Designing an antibody Fv against sporulation protein YqfC

Target, YqfC from Hydrogenibacillus: MRRLRRWFEAGVRVAELPPDVVLDVPRVTAIGTVHLYLENHRGLEAFSATEIRFRTATGRLAVRGEELVLRALDPSEALVEGRIRSVDWDRSE

Starting Fv: VH: EVQLQQSGPELVKPGASVKISCKTSGYTFTDYYMYWVKQSLGKSLEWIGGNYPGIDFTTYKQFFKGKATLTVDKSSSTAYMELRSLTSEDSAVYYCARSGLYIKYAMDFWGQGTSVTVSS VL: DIVMTQSQKFMSTSVGDRVSVTCKSSQNVNNYLAWYQQKPGQSPKALIYSASNRFSGVPDHFTGSGSGTDFTLTISNVQSADLAEYFCQQSGISPETFGGGTKLEIK

Structure prediction before any mutation:
């Protein structure tokens, strides 16, 4: 993990690492109801004005709403913008 | 009333860096995205990336990571693009352009453009 | 990245004619499509947003249509002032991408 190298170069011990760094799980930051920042996704699966869905280590993550767009899409990070109504976690079975 | 005023033309040597400014007025700087667009001779337009000052967000087209650095100064309502390690391929006109939320208004206002010429 | 294709690079027309500039995306972009006009020596000017809505101050002889993957800018009753290059652009999925442009020439 690229973030693990940076943390260890700063002298951070394993016990001090955030769980999402160690487990590589998706991390969602909601900024109001307009922006949702997603980390540790494994790719875009579906895109529409009402649903944007990502693959993650723990299953699918779906952002649902209206007028949804992707203002940023990197290999493991994304910024969703729009009238966000829900974030739904569709776990792998 | 909305204005995006860019800094003047740049003539530079290969390997140098330039920093282009885009000073804005007539709107709330933090309510809009500020994008940068490259237009090479032969007239294609290429989105570089941008900032959303309202949440301190920055994004780049992958090709421009390492070439461009995009920053803002909220106190002066000014956006900046720095281009490093310039080559002749970087010779172009560069525009700043604002974009509204939900991409309804796409790039509704553009700066006048800044010509960058990299002489060999 | 989504590829935006404007298959006609050059179009010749006469004042008073009707012309259609086409744009095709490599995948569905819903209605997240804009059109820009660029006159020689000037910066681009926004004409159409959301595929079909004119920006304030844009003459009503510019009409945008289409959705999904196929889009058209129609210029009815062409004027000499419409001599320009026209670009489509999608803004639904980053990175935002432009068509290659269509230069409209007046005979």

The site is made mostly of strands, with nonpolar side chains such as V34, F47, V69 and L70 among the charged E67, R71, E81 and R83. Binder residues are marked HC (heavy chain) or LC (light chain), and unmarked residues belong to the target. Numbering is sequential along each chain. All structures and outcomes here are computed, and none comes from an assay. Each mutant is built on the current lead, initially the starting Fv.

1. What is the verdict on HC I103E/LC S94A? It is predicted to be strongly detrimental. HC I103, in CDR-H3, lies against V69 and R71, whereas glutamate finds no lasting partner. LC A94 keeps its backbone hydrogen bond to L70 but lacks serine's bond to the R71 backbone. HC S99 and HC G100 also release R71. These losses apparently outweigh new bonds elsewhere.

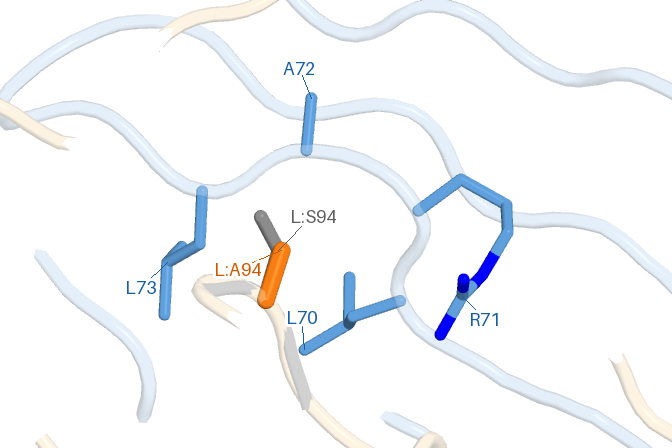
LC S94A beside L70, R71 and A72, with the old side chain gray, the new one orange and target residues blue. Here and below, any dashes link polar atoms that lie close in one sampled model; a bond that most other predictions lack is treated as absent in the text.

2. Where does HC L101Y/LC Y32M land relative to the current lead? Below it, by prediction. HC L101 only grazes the target, and tyrosine there settles against V34, H35 and E81. In CDR-L1, however, methionine touches E67 and V69 while giving up the ring's contacts with F47 and L68, including a hydrogen bond. The light chain may lose more than the heavy chain gains.

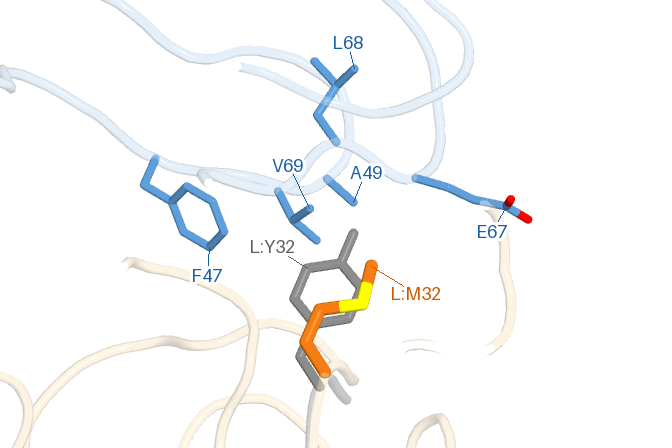
LC Y32M with F47, E67, L68 and V69.

3. Does HC Y35A/Y102I disrupt association with the target? Yes, modelled association is weaker. Alanine cannot make the hydrogen bond from HC Y35 to R71, and nearby HC Y33 in CDR-H1 lets go of H35 and E81. HC I102 still touches V34 and G82 but loses R83 and the backbone bond to E81. The cost cannot be assigned to either substitution alone.

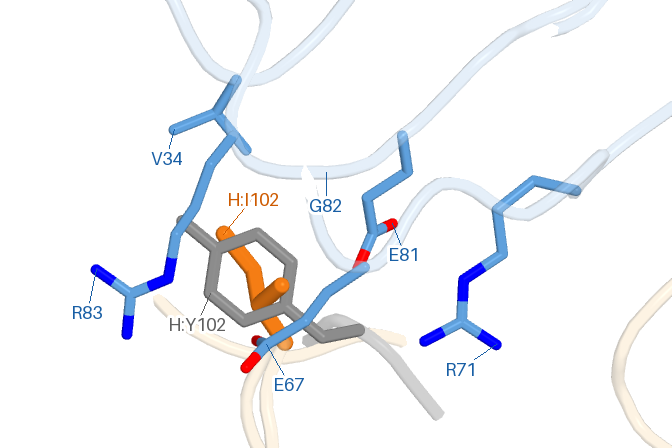
HC Y102I with V34, E81, G82 and R83.

4. How does HC Y102F/D108E rate as a modification? Very harmful to predicted binding, most likely. In the current lead, HC Y102 rests on V34, G82 and R83, while HC D108 has no persistent target contact. The mutant cannot be placed reliably on the target, so contacts offer no explanation.

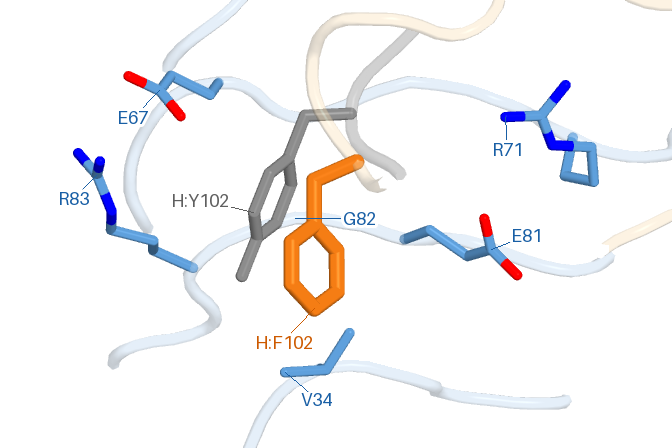
HC Y102F with V34, G82 and R83.

5. What is the verdict on HC L101A/I103Y? Detrimental, as computed. Neither new CDR-H3 side chain holds the target, and the isoleucine's packing against V69 and R71 disappears. The binder shifts, gaining bonds to E81 and R71 but losing contacts with I31, H35 and Y37. Tyrosine may be too bulky for the space isoleucine fills.

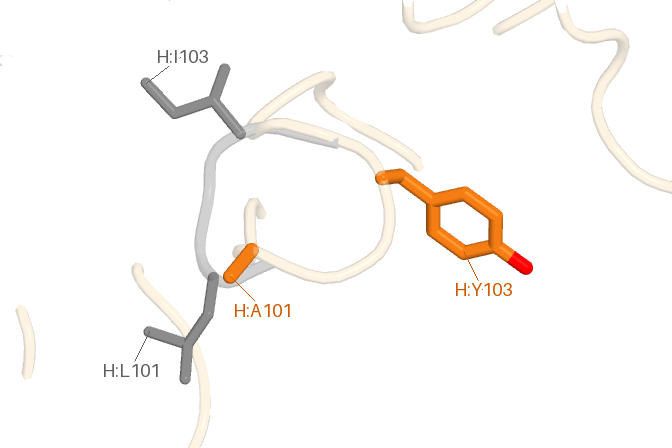
HC L101A/I103Y, with the old binder laid onto the new pose.

6. Where does HC S99D/LC S94A land relative to the current lead? Above it in predicted binding, so both substitutions carry forward. In CDR-H3, aspartate turns a hydrogen bond with R71 into a salt bridge, a natural match for arginine's positive charge. LC A94, in CDR-L3, loses its bond to the R71 backbone but keeps its other contacts, and LC I93 gains L70. The charge pairing plausibly drives the gain, though it is not tested alone.

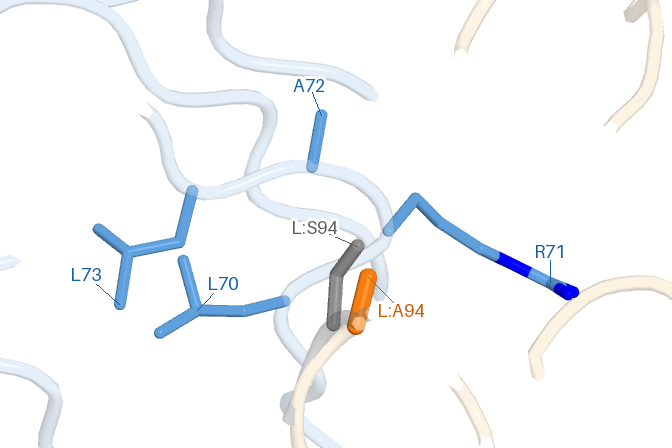
LC S94A with L70, R71, A72 and L73.

7. Does HC I55F/LC Y32R disrupt association? Yes, it is expected to. HC F55, in CDR-H2, touches I31, H35 and L79 just as isoleucine does. LC R32 forms a salt bridge with E67 and keeps V69, but abandons F47, A49 and L68. Heavy-chain bonds to H35 and E81 also vanish. A new charge pair seems a poor trade for the ring's broad coverage.

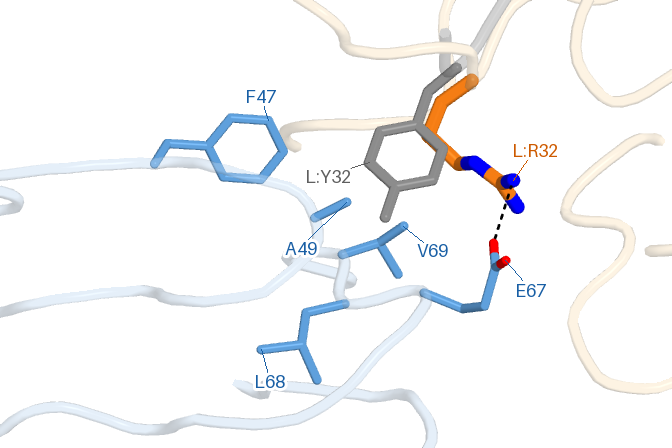
LC Y32R with F47, A49, E67 and L68.

8. How does HC Y52N/LC I93M rate for binding? Most likely neutral, by prediction, and the current lead stays. The smaller asparagine in CDR-H2 only brushes H35, where tyrosine packs, and hydrogen bonds to H35 and E81 are lost elsewhere. Long, flexible methionine in CDR-L3 adds L44 and L73 to isoleucine's F47 and L70. Gains and losses may cancel.

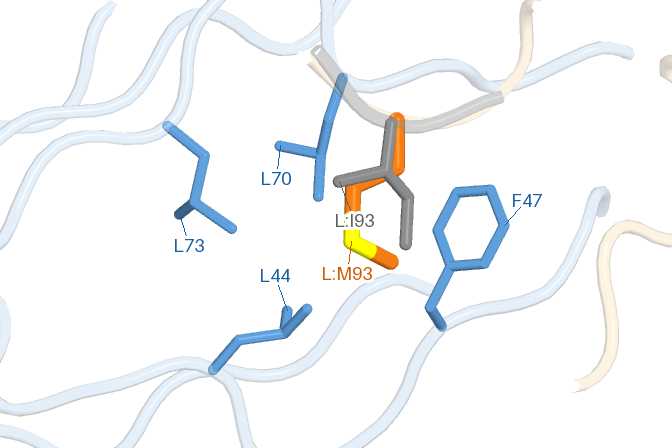
LC I93M with L44, F47, L70 and L73.

9. What is the verdict on HC D99S/LC G92F? The model finds it strongly detrimental. The salt bridge to R71 reverts to a hydrogen bond. LC F92 keeps glycine's backbone bond to L70 and spreads over F47, S48, A49 and V69, but LC Y32 loses F47 and its bond to L68. Both the missing charge and crowding between the rings could contribute.

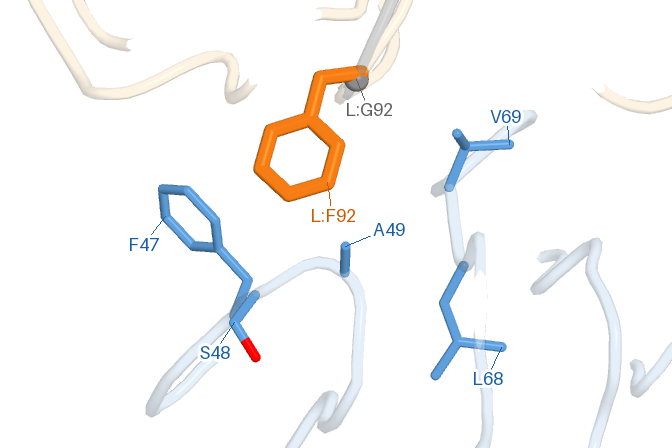
LC G92F with F47, S48, A49 and V69.

10. Where does LC Y32F/I93M land relative to the current lead? On par, as computed, and it is not kept. Phenylalanine loses F47 and the hydrogen bond to L68 but still covers A49, E67, L68 and V69. Methionine again reaches L44 and L73. The ring may matter more than its hydroxyl, unless methionine is masking a loss.

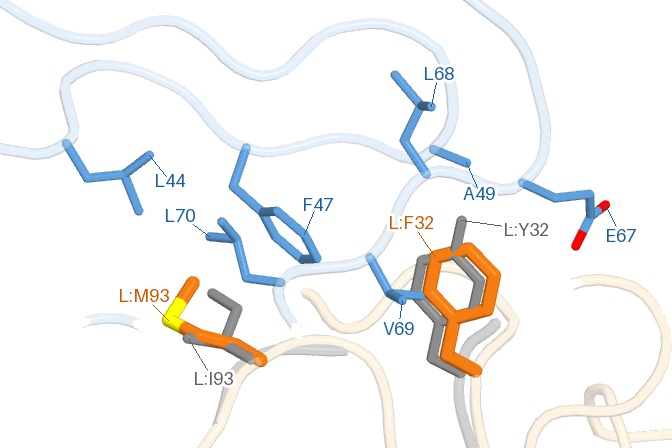
LC Y32F/I93M with L44, F47, L68 and L70.

11. Does HC Y105F/LC E96W disrupt association? Yes, severely, according to the prediction. Without its hydroxyl, HC F105 keeps V69 but loses the hydrogen bond to the E67 backbone, and it no longer touches R71. LC W96 presses against R71, which the glutamate only skims. Removing a negative charge near that arginine may cost more than the added packing returns.

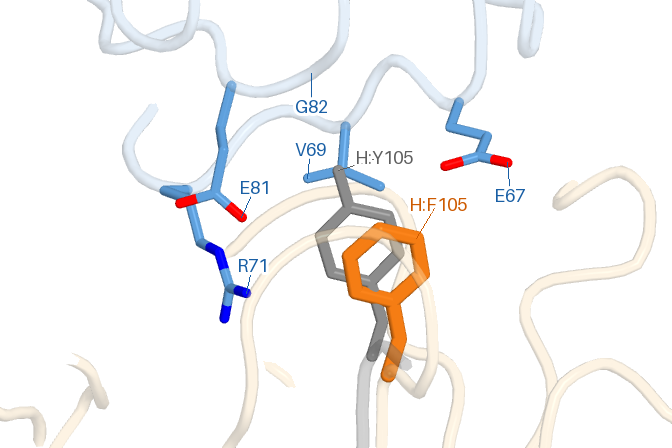
HC Y105F with E67, V69 and R71.

12. How does HC Y102I/Y105R rate as a modification? Most likely beneficial to predicted binding, and it becomes the current lead. HC I102 retains tyrosine's contacts and adds E67 and G82. HC R105 preserves the bond to the E67 backbone and the V69 contact, and gains a salt bridge with E81 that presumably offsets its closeness to positively charged R71. HC Y102I also appears in the weaker mutant 3, so its companions seem to matter.

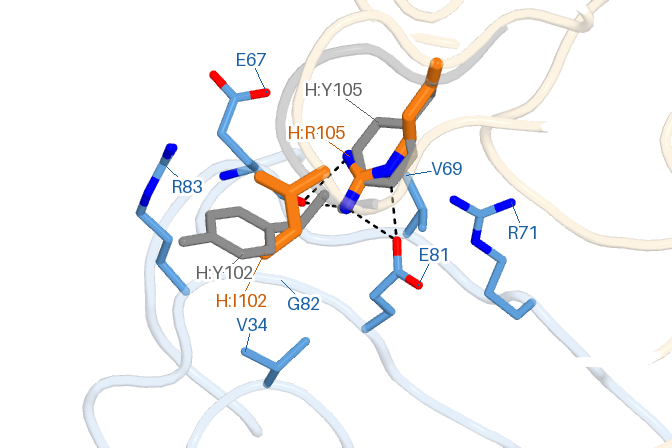
HC Y102I/Y105R with V34, E67, R71, E81 and G82.

13. What is the verdict on HC D99G/I102G? Strongly detrimental in the model. The first glycine removes a salt bridge with R71, and the second reduces packing across V34, E67, E81, G82 and R83 to a faint touch on E81. Glycines may also make CDR-H3 more flexible and costlier to hold in place.

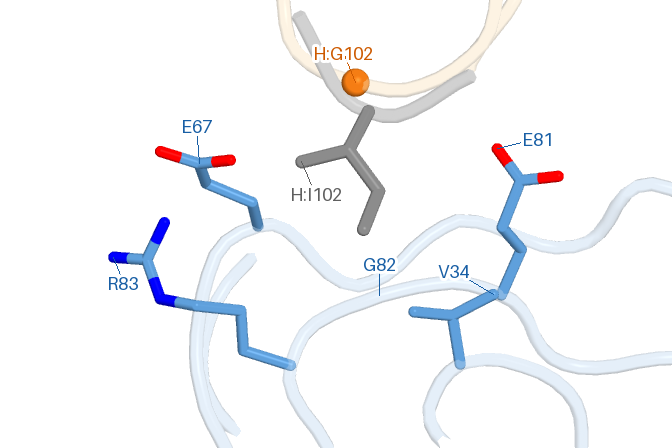
HC I102G with V34, E81, G82 and R83.

14. Where does HC L101P/LC N30Q land relative to the current lead? About level in predicted binding, so nothing carries forward. Proline gives up leucine's packing on V34 and E81. In CDR-L1, where asparagine hardly reaches the target, the longer glutamine meets S48 and hydrogen-bonds to the A49 backbone. One change may compensate for the other.

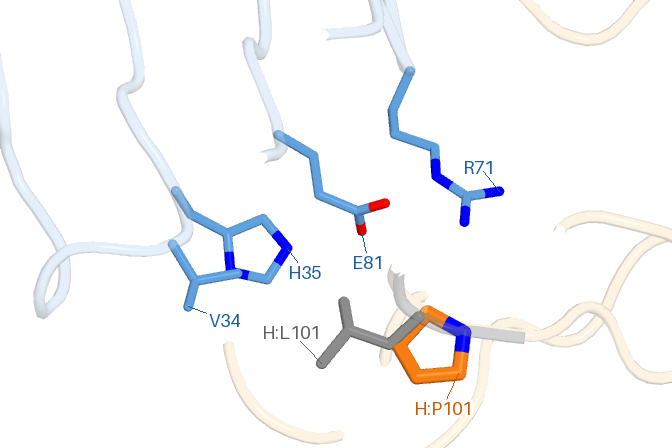
HC L101P with V34, R71 and E81.

15. Does LC Y32W/G92P disrupt association? Yes, computed association is far weaker. Tryptophan retains only E67 and V69, losing F47, A49 and L68 along with the hydrogen bond. Proline keeps the backbone bond to L70 and adds F47 and V69. As in mutant 9, a side chain at LC 92 may compete with LC 32 for the same surface.

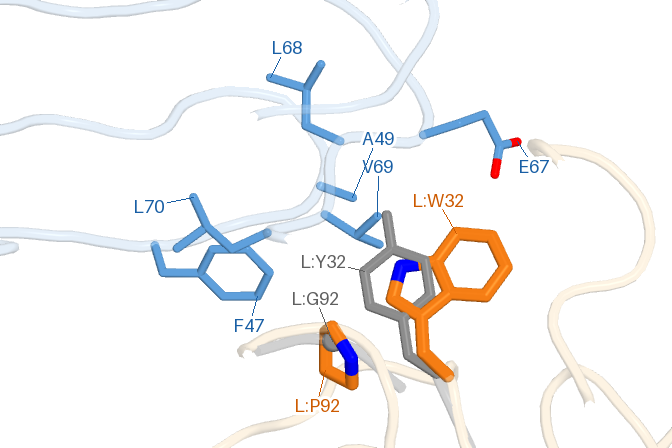
LC Y32W/G92P with F47, L68, V69 and L70.

The best design is mutant 12, which carries HC S99D/Y102I/Y105R and LC S94A. It is predicted to bind far better than the start, with a confidently modelled interface.

Final Fv: VH: EVQLQQSGPELVKPGASVKISCKTSGYTFTDYYMYWVKQSLGKSLEWIGGNYPGIDFTTYKQFFKGKATLTVDKSSSTAYMELRSLTSEDSAVYYCARDGLIIKRAMDFWGQGTSVTVSS VL: DIVMTQSQKFMSTSVGDRVSVTCKSSQNVNNYLAWYQQKPGQSPKALIYSASNRFSGVPDHFTGSGSGTDFTLTISNVQSADLAEYFCQQSGIAPETFGGGTKLEIK

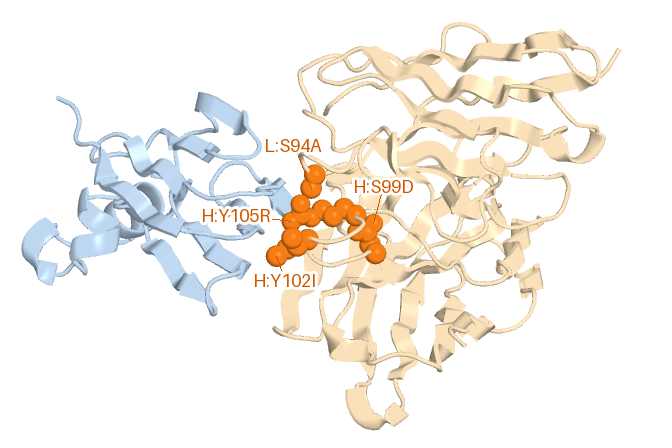
The whole final complex, with the target pale blue, the binder pale orange and side chains that differ from the start as orange spheres.

The predictions favor surrounding R71 with acidic and hydrogen-bonding partners: HC D99 and LC E96 form salt bridges, supported by HC Y35 and the HC G100 backbone. Around E81, they favor a positive side chain at HC 105 together with a branched nonpolar one at HC 102. HC Y33 bonds to H35 and E81, while HC Y52, HC I55 and HC F57 supply aromatic and nonpolar cover, and framework HC K65 pairs with D74.

On the light chain, they favor tyrosine or perhaps phenylalanine at LC 32, glycine at LC 92, a nonpolar side chain at LC 93 and a small one at LC 94, with backbone bonds to L70 on either side of LC 93.

They disfavor removing the acids near R71, enlarging LC 92, putting methionine, arginine or tryptophan at LC 32, trimming HC 35 to alanine or HC 102 to glycine, and replacing HC I103 with glutamate or tyrosine. Because every mutant pairs two substitutions, these preferences for single positions remain inferences.